# Tuning a minibinder against a sensor histidine kinase

The target is a sensor histidine kinase from Actinomycetes, possibly a single domain of the full protein. Its binding site lies across β-strands that expose acidic and basic side chains alongside alanines and a tryptophan.

Target sequence: MILVLREDEEDGEDGSRPQPVLADLPRLVQESRDAGAEVELTDAVADPDALPAATARTAYRVVQEGLTNARKHAAGTRVRVALEGRPGDRLAIEIRNRLPAGPDAAPAIPGSGTGLVGLTERVRLVGGTLDHQAAGGEFRLRAWLPWPA

Starting minibinder, 68 residues: MPLVYKDPEDAVSWMRWLVELYLKDGGKSFTPAAKEHLRDRARSDYEYFKDRDPEAAAEILALLERVQ

The predicted pose of the binder on its target:
């Protein structure tokens, strides 16, 4: 059975809703925990309200995709999420999980690779870089997003 | 400066990735402020690890030296 977390676009339900998408990360993490994931969040971002809106939305999608991929491919393992940055610097993001050992891996899930391809393009549109690798029994998704002063 | 990772292997892996991004185009993608912030991160992590995990601290120092 494939479980798909559907993310509804909610840029604002009324005219006063703030848009610092990073402030929504604890809720996104909690939703992943409610679905059974073991998630550790380290948030070392200074002045997150200064992050440009498009960059903040992109950062949110990076974390969301990392959590979704961990659930699909490595259910039951710990997921570590780290963010760091400040204005005039960059926002750097990492999502990590162990890869399952042995032959009980689920078949390839169509859309998981497509999600990373689309996300890579979204990251490039804000001037950033998205990297991923699987090595040493661990999957790492890493993003670097520019943060002008 | 807050740590991103207290685990020494994680801190080194993170720092190596950031330094490799810097070096990929000779630092062109980093503003002067971003370069200095990367150096600050490395110094802060070095100070944390020098008495806790000297091998990790040595790797971080070597990485810092690659960011002129």
């Amino acid at each position: 059975m494939i479980l798909v977390l559907r993310e509804d676009e909610e840029d604002g339900e009324d005219g006063s809703r703030p848009q610092p998408v990073l402030a929504d990360l604890p809720r996104l993490v909690q939703e992943s925990r409610d679905a059974g994931a073991e998630v550790e969040l380290t948030d070392a971002v200074a002045d997150p309200d200064a992050l440009p809106a498009a960059t903040a939305r992109t950062a949110y999608r990076v974390v969301q995709e990392g959590l979704t991929n961990a659930r699909k491919h490595a259910a039951g393992t710990r997921v570590r999420v780290a963010l760091e940055g400040r204005p005039g610097d960059r926002l750097a993001i990492e999502i990590r999980n162990r890869l399952p050992a042995g032959p009980d891996a689920a078949p390839a899930i169509p859309g998981s690779g497509t999600g990373l391809v689309g996300l890579t393009e979204r990251v490039r549109l804000v001037g950033g870089t998205l990297d991923h690798q699987a090595a040493g029994g661990e999957f790492r998704l890493r993003a670097w997003l520019p943060w002008p002063a | 400066m807050p740590l991103v990772y207290k685990d020494p292997e994680d801190a080194v892996s993170w720092m190596r990735w950031l330094v490799e991004l810097y070096l990929k185009d000779g630092g062109k993608s980093f503003t002067p402020a971003a370069k200095e912030h990367l150096r600050d991160r490395a110094r802060s992590d070095y100070e944390y690890f020098k008495d806790r995990d000297p091998e990790a601290a040595a790797e971080i120092l070597a990485l810092l030296e690659r960011v002129q």

The binder's first helix lies against target Ala92 to Arg96 and Arg140 to Trp144, while its second meets target Glu84, Arg86 and Asp89. All structures here are predicted, and every outcome is computed from them rather than measured.

Each candidate adds substitutions to the reference, the best design so far, and is compared with it. Substitutions always refer to the binder.

## 1. Val4Arg/Ser29Phe/His37Arg

Under Val4Arg/Ser29Phe/His37Arg, the interface is predicted to become neither stronger nor weaker. In helix 2, Arg37 trades histidine's contact with target Arg86 for a hydrogen bond to the Gly88 backbone, and forms a salt bridge with Asp89. Binder Phe29 reaches target Gly127 and Trp144, but position 4 leaves target Glu84. Gains and losses may cancel, and the starting design remains the reference.

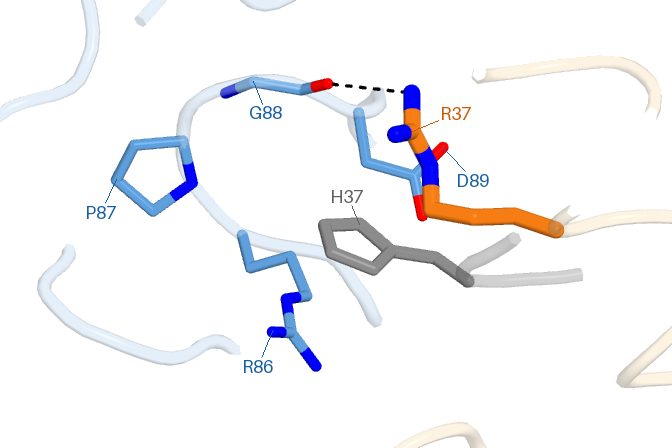
His37Arg near target Arg86, Gly88 and Asp89, with the old side chain gray, the new one orange and target residues blue. Dashes in these pictures mark polar contacts in a single prediction; the text goes by what most predictions agree on, which may be fewer bonds.

## 2. Trp17Asp/His37Asn

For Trp17Asp/His37Asn, predicted binding is greatly weakened relative to the reference. Trp17, in helix 1, had rested on target Arg142, Ala143 and Trp144 and hydrogen-bonded to Asp131. Aspartate removes that broad ring and could repel Asp131, while asparagine shortens the binder's reach toward target Asp89. The candidate cannot be placed reliably, so these explanations are inferences.

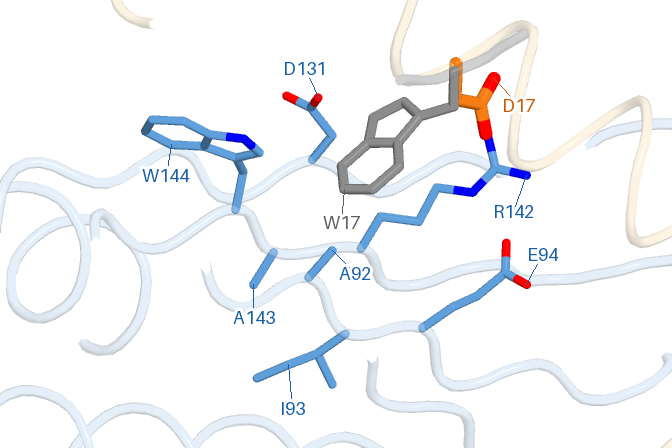
Trp17Asp laid onto the earlier pose, near target Asp131, Arg142 and Trp144.

## 3. Tyr5Arg/Phe30Tyr/His37Gln

Per the model, Tyr5Arg/Phe30Tyr/His37Gln probably lowers affinity for the target. In the reference, loop residues Tyr5 and Phe30 meet target Ala82 and Glu94, and Trp144, respectively, while His37 bonds to target Asp89. All these rings are altered together and no dependable pose emerges, leaving the cause open.

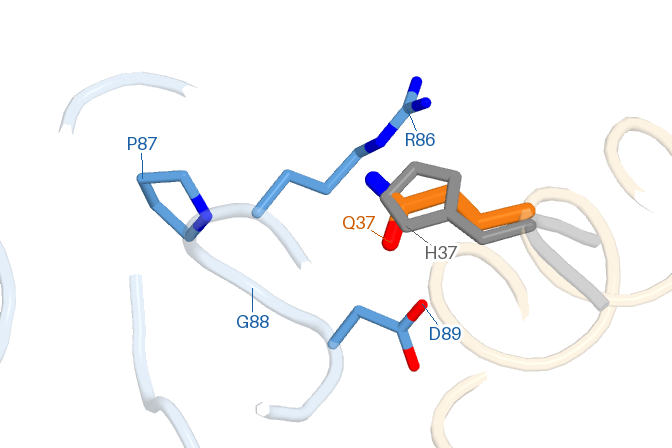
His37Gln beside target Arg86, Gly88 and Asp89.

## 4. Asp10Glu/Leu18Phe/Ala34Thr

With Asp10Glu/Leu18Phe/Ala34Thr, the modelled interface becomes much weaker. Binder Asp10 had paired with target Arg80 and Arg96, Leu18 had grazed target Glu84 and Ala92, and Ala34 had sat against target Asp89. Each replacement is larger, so crowding is plausible, but the pose is too uncertain to confirm it.

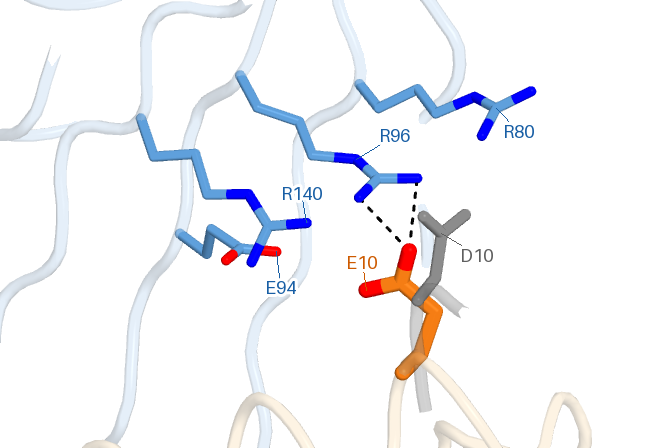
Asp10Glu near target Arg80, Arg96 and Arg140.

## 5. Met1Ser/Arg41Gln/Ala42Leu

Met1Ser/Arg41Gln/Ala42Leu is predicted to improve binding relative to the reference. In helix 2, Arg41's salt bridge with target Glu84 gives way to hydrogen bonds from Gln41 to Glu84 and Arg90. An amide both donates and accepts, which may suit a spot between opposite charges.

Binder Ser1 only brushes the target and Leu42 makes no lasting contact, though either could contribute. Binder Asp40 loses its pairing with target Arg86. This candidate becomes the reference.

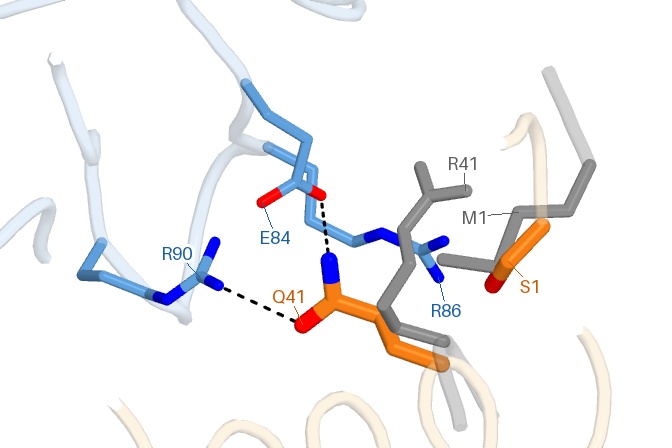
Arg41Gln and Met1Ser with target Glu84, Arg86 and Arg90.

## 6. Asp10Glu/Ala33Asn/Ala34Asn

The model suggests that Asp10Glu/Ala33Asn/Ala34Asn lowers affinity. Glu10 keeps the salt bridge to target Arg96 and adds Arg80, while the asparagines hydrogen-bond to target Gly88 and Asp89. However, binder Thr31 loses its bond to the Gly88 backbone. New polar contacts must repay the cost of shedding water, and these may not.

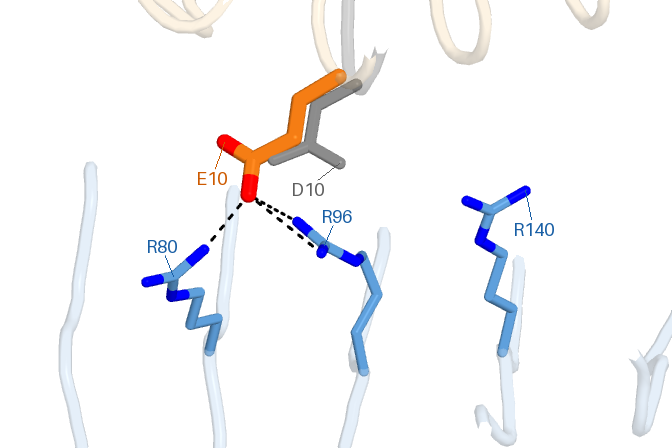
Asp10Glu facing target Arg80, Arg96 and Arg140.

## 7. Trp17Phe/Ala34Gly

Under Trp17Phe/Ala34Gly, the interface is expected to become far weaker. Phe17 retains target Arg142 but loses Ala143, Trp144 and the hydrogen bond to Asp131. Gly34 largely withdraws from target Asp89. Aromatic character alone seems insufficient at position 17, as phenylalanine lacks tryptophan's breadth and ring NH.

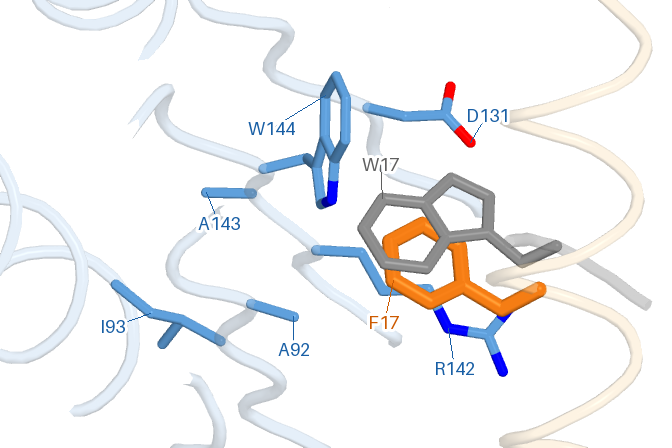
Trp17Phe against target Asp131, Arg142, Ala143 and Trp144.

## 8. Leu21Val/Glu65Arg

For Leu21Val/Glu65Arg, the prediction is improved binding relative to the reference. Val21, in helix 1, releases target Thr129 but stays on Trp144. Binder Ser29 now meets Trp144 too, Lys24 pairs with target Asp131, and Trp14 regains a hydrogen bond to target Glu84.

The shorter side chain may let its neighbors settle closer, although Arg65, away from the interface in helix 3, could also matter. Both substitutions enter the new reference.

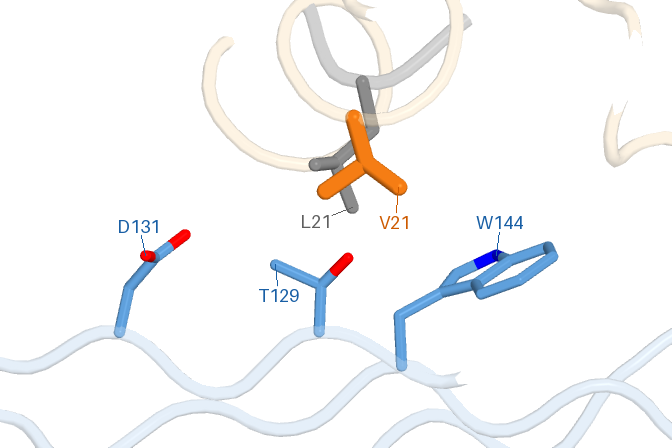
Leu21Val near target Thr129, Asp131 and Trp144.

## 9. Ser13Glu/His37Asn

According to the model, Ser13Glu/His37Asn probably lowers affinity sharply. Ser13, in helix 1, had hydrogen-bonded to target Arg140 and Arg142, whereas Glu13 pairs with Arg140 alone. Asn37 still touches target Asp89 but loses the hydrogen bond, along with the Arg86 contact. The binder shifts, suggesting that a complementary charge cannot make up for a disturbed fit.

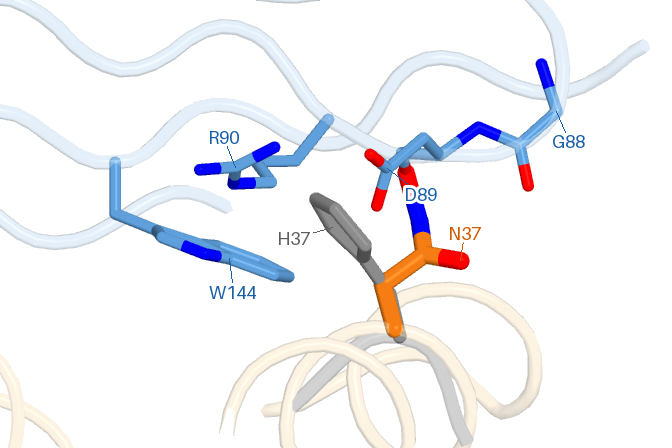
His37Asn near target Gly88, Asp89 and Arg90, with the old binder laid onto the new pose.

## 10. Glu9Lys/Asp45Tyr/Ile60Leu

With Glu9Lys/Asp45Tyr/Ile60Leu, the predicted interface becomes stronger. These positions, one in each helix, make no stable contact with the target before or after, so contacts do not explain the gain. Better helix packing or reduced negative charge might contribute. All three substitutions are carried into the reference.

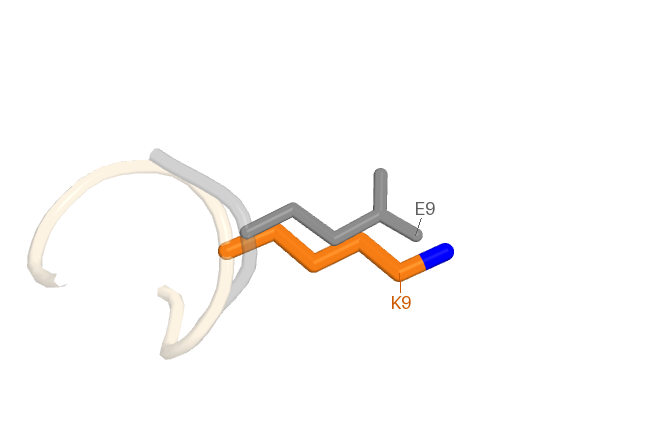
Glu9Lys, with no target residue close enough to be drawn.

## 11. Tyr5Leu/Ser13Ala/Trp14Phe

Tyr5Leu/Ser13Ala/Trp14Phe leaves computed binding greatly weakened relative to the reference. Trp14, in helix 1, had spanned target Glu84, Ala92, Ile93, Glu94 and Arg142. Phe14 touches only Glu84 and Ala92 and cannot hydrogen-bond. Removing the hydroxyls of Tyr5 and Ser13 also erases bonds to target Glu94, Arg140 and Arg142, so the damage may be cumulative.

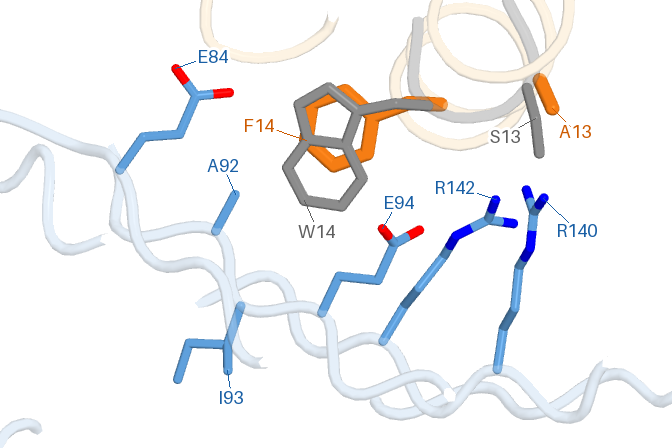
Trp14Phe and Ser13Ala near target Glu84, Ala92, Glu94, Arg140 and Arg142.

## 12. Trp14Ile/Ala34Arg/Gln41Glu

Per the model, Trp14Ile/Ala34Arg/Gln41Glu probably does not alter affinity. Ile14 keeps only target Arg142. Arg34, however, bonds to the target's Asp89 backbone and reaches Trp144, while Glu41 pairs with target Arg90 despite lying near the like-charged Glu84. Gains along helix 2 may offset the lost tryptophan. The reference stands.

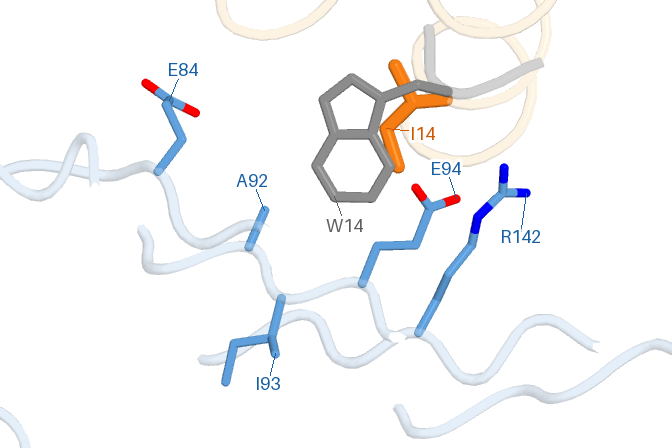
Trp14Ile over target Glu84, Ala92, Glu94 and Arg142.

## 13. Trp14Glu/Ala33Phe

Under Trp14Glu/Ala33Phe, the interface is predicted to weaken severely. Glu14 forms a salt bridge with target Arg142, but gives up tryptophan's packing and brings negative charge near target Glu94. Phe33 gains contact with target Arg86 and Asp89, while binder His37 loses Arg86. The additions apparently cannot replace the lost surface.

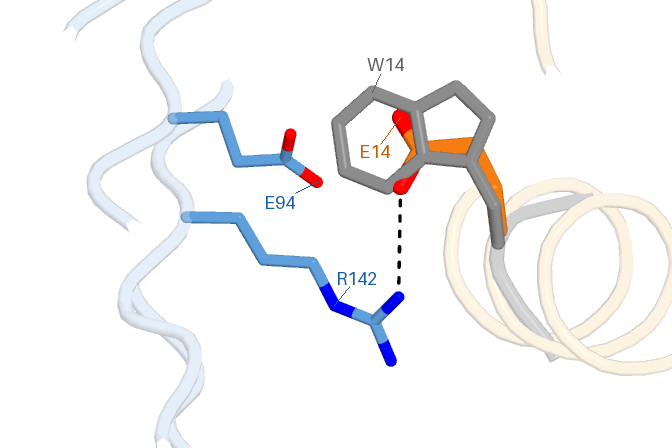
Trp14Glu near target Glu94 and Arg142, with the old binder laid onto the new pose.

## 14. Asp10Gln/Trp17Glu/Lys24Tyr

For Asp10Gln/Trp17Glu/Lys24Tyr, expected binding falls far below the reference. Gln10 removes the charge that paired with target Arg96. Glu17 replaces the ring beside target Asp131 with an acid, and Tyr24 removes a nearby positive charge. No trustworthy pose results, but the outcome echoes the earlier losses of Trp17.

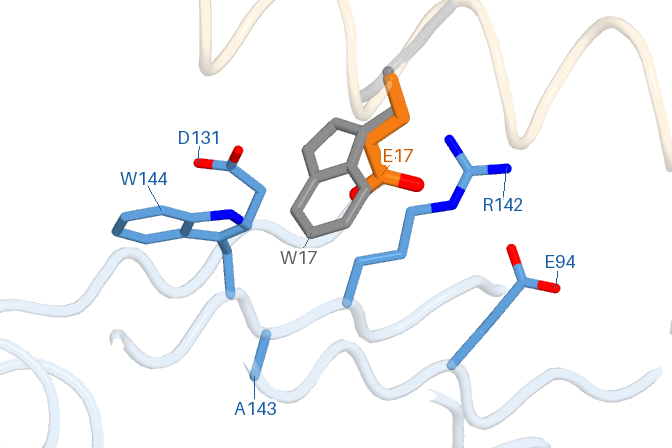
Trp17Glu laid onto the earlier pose, near target Asp131, Arg142 and Trp144.

## 15. Ala34Val/Gln41Met

The model indicates that Ala34Val/Gln41Met lowers affinity substantially. Val34 still rests on target Asp89, and Met41 touches target Arg90, but glutamine's hydrogen bonds to Glu84 and Arg90 vanish. Binder Ser13 and Thr31 also lose bonds to target Arg140 and Gly88. Methionine may leave the charged patch unsatisfied, and β-branched valine may sit poorly in the helix.

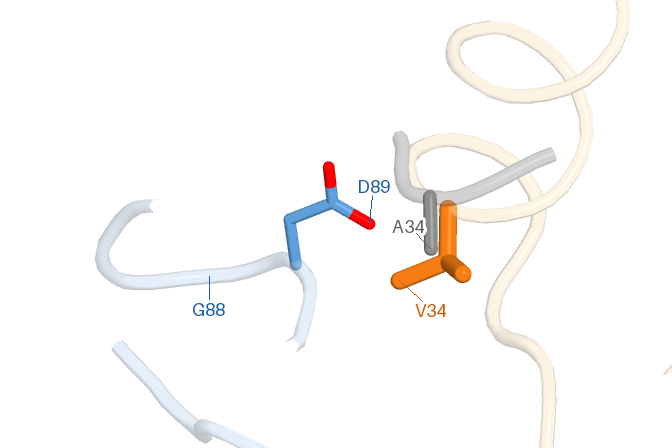
Ala34Val beside target Gly88 and Asp89.

## 16. Tyr5Ala/Trp14His/Ala33Gln

With Tyr5Ala/Trp14His/Ala33Gln, the computed interface becomes much weaker. His14 preserves the hydrogen bond to target Glu84 but none of tryptophan's packing. Ala5 loses target Glu94, and Gln33 merely skims target Pro87 and Gly88. Keeping the polar bond seems insufficient when the surrounding surface goes uncovered.

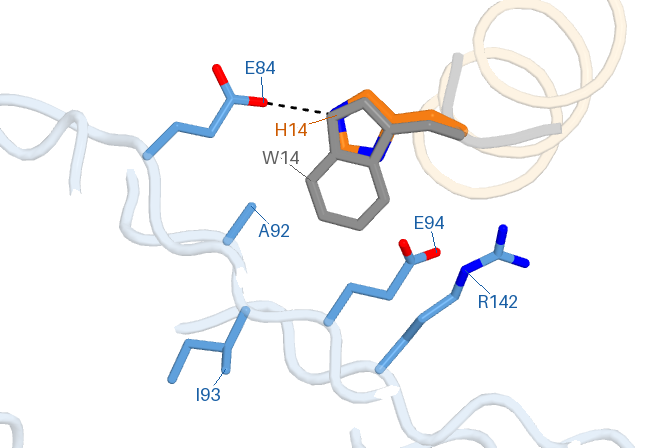
Trp14His near target Glu84, Ala92, Glu94 and Arg142.

## 17. Lys24Arg/Phe30Leu/Ala34Gly

Lys24Arg/Phe30Leu/Ala34Gly leaves predicted binding about unchanged relative to the reference, which is retained. Arg24 turns a marginal contact with target Asp131 into a salt bridge, and Leu30 still covers target Trp144. Gly34 retreats from target Asp89, and binder His37 loses its bond there. Because Ala34Gly is tolerated here, Trp17Phe is the likelier cause of candidate 7's decline.

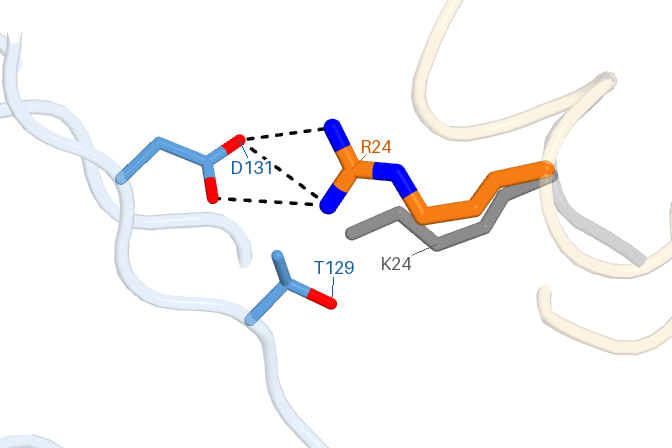
Lys24Arg near target Thr129 and Asp131.

## 18. Ser13Tyr/Trp17Asp/Ala34Arg

Per the model, Ser13Tyr/Trp17Asp/Ala34Arg probably lowers affinity by a wide margin. Tyr13 adds bulk where serine fitted against target Arg140 and Arg142, and Asp17 again removes the ring that met target Trp144. The binder's placement is uncertain. Arg34 was tolerated in candidate 12, so the helix 1 substitutions are the likelier causes.

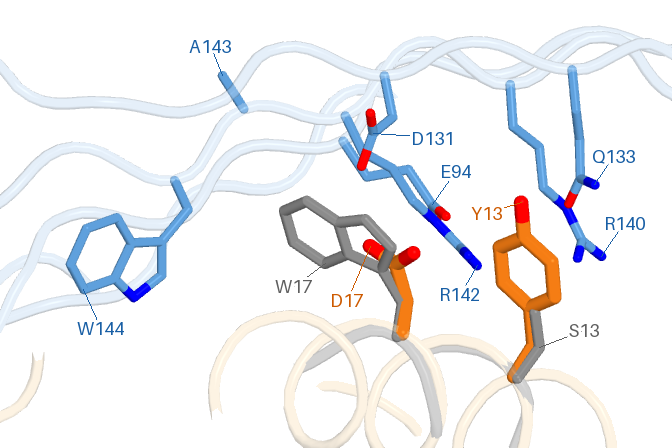
Ser13Tyr and Trp17Asp laid onto the earlier pose, near target Asp131, Arg140, Arg142 and Trp144.

## The resulting design and what the target favors

The best design is candidate 10, which also carries the substitutions of candidates 5 and 8. Its interface is confidently modelled, and it is predicted to bind far better than the starting design.

Final sequence: SPLVYKDPKDAVSWMRWLVEVYLKDGGKSFTPAAKEHLRDQLRSYYEYFKDRDPEAAAELLALLRRVQ

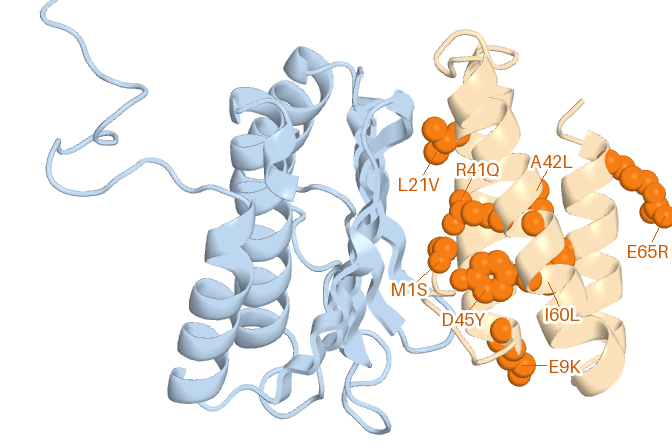
The final complex, with the target pale blue, the binder pale orange and side chains that differ from the start as orange spheres.

The predictions favor broad rings at the center of helix 1. Binder Trp17 covers target Arg142 to Trp144 and bonds to Asp131, and every candidate replacing it falls sharply. Trp14 spans target Glu84, Ala92 to Glu94 and Arg142, and its loss is tolerated only as isoleucine, alongside new helix 2 contacts.

Around these rings, the predictions favor well-fitted polar groups on the binder: Tyr5 for target Glu94, Asp10 for Arg96, a small Ser13 for Arg140 and Arg142, Thr31 for the Gly88 backbone, and Gln41 between Glu84 and Arg90. Histidine or arginine at binder position 37 suits target Asp89. Target Trp144 is well served by nonpolar partners, with valine at binder position 21 and phenylalanine or leucine at 30.

The predictions disfavor acids at binder positions 14 and 17, larger residues at 13, amides at 37, and valine at 34 combined with methionine at 41. Since substitutions always come in groups, these preferences remain inferences. Overall, the modelled target rewards preserved packing and good fit more consistently than added salt bridges.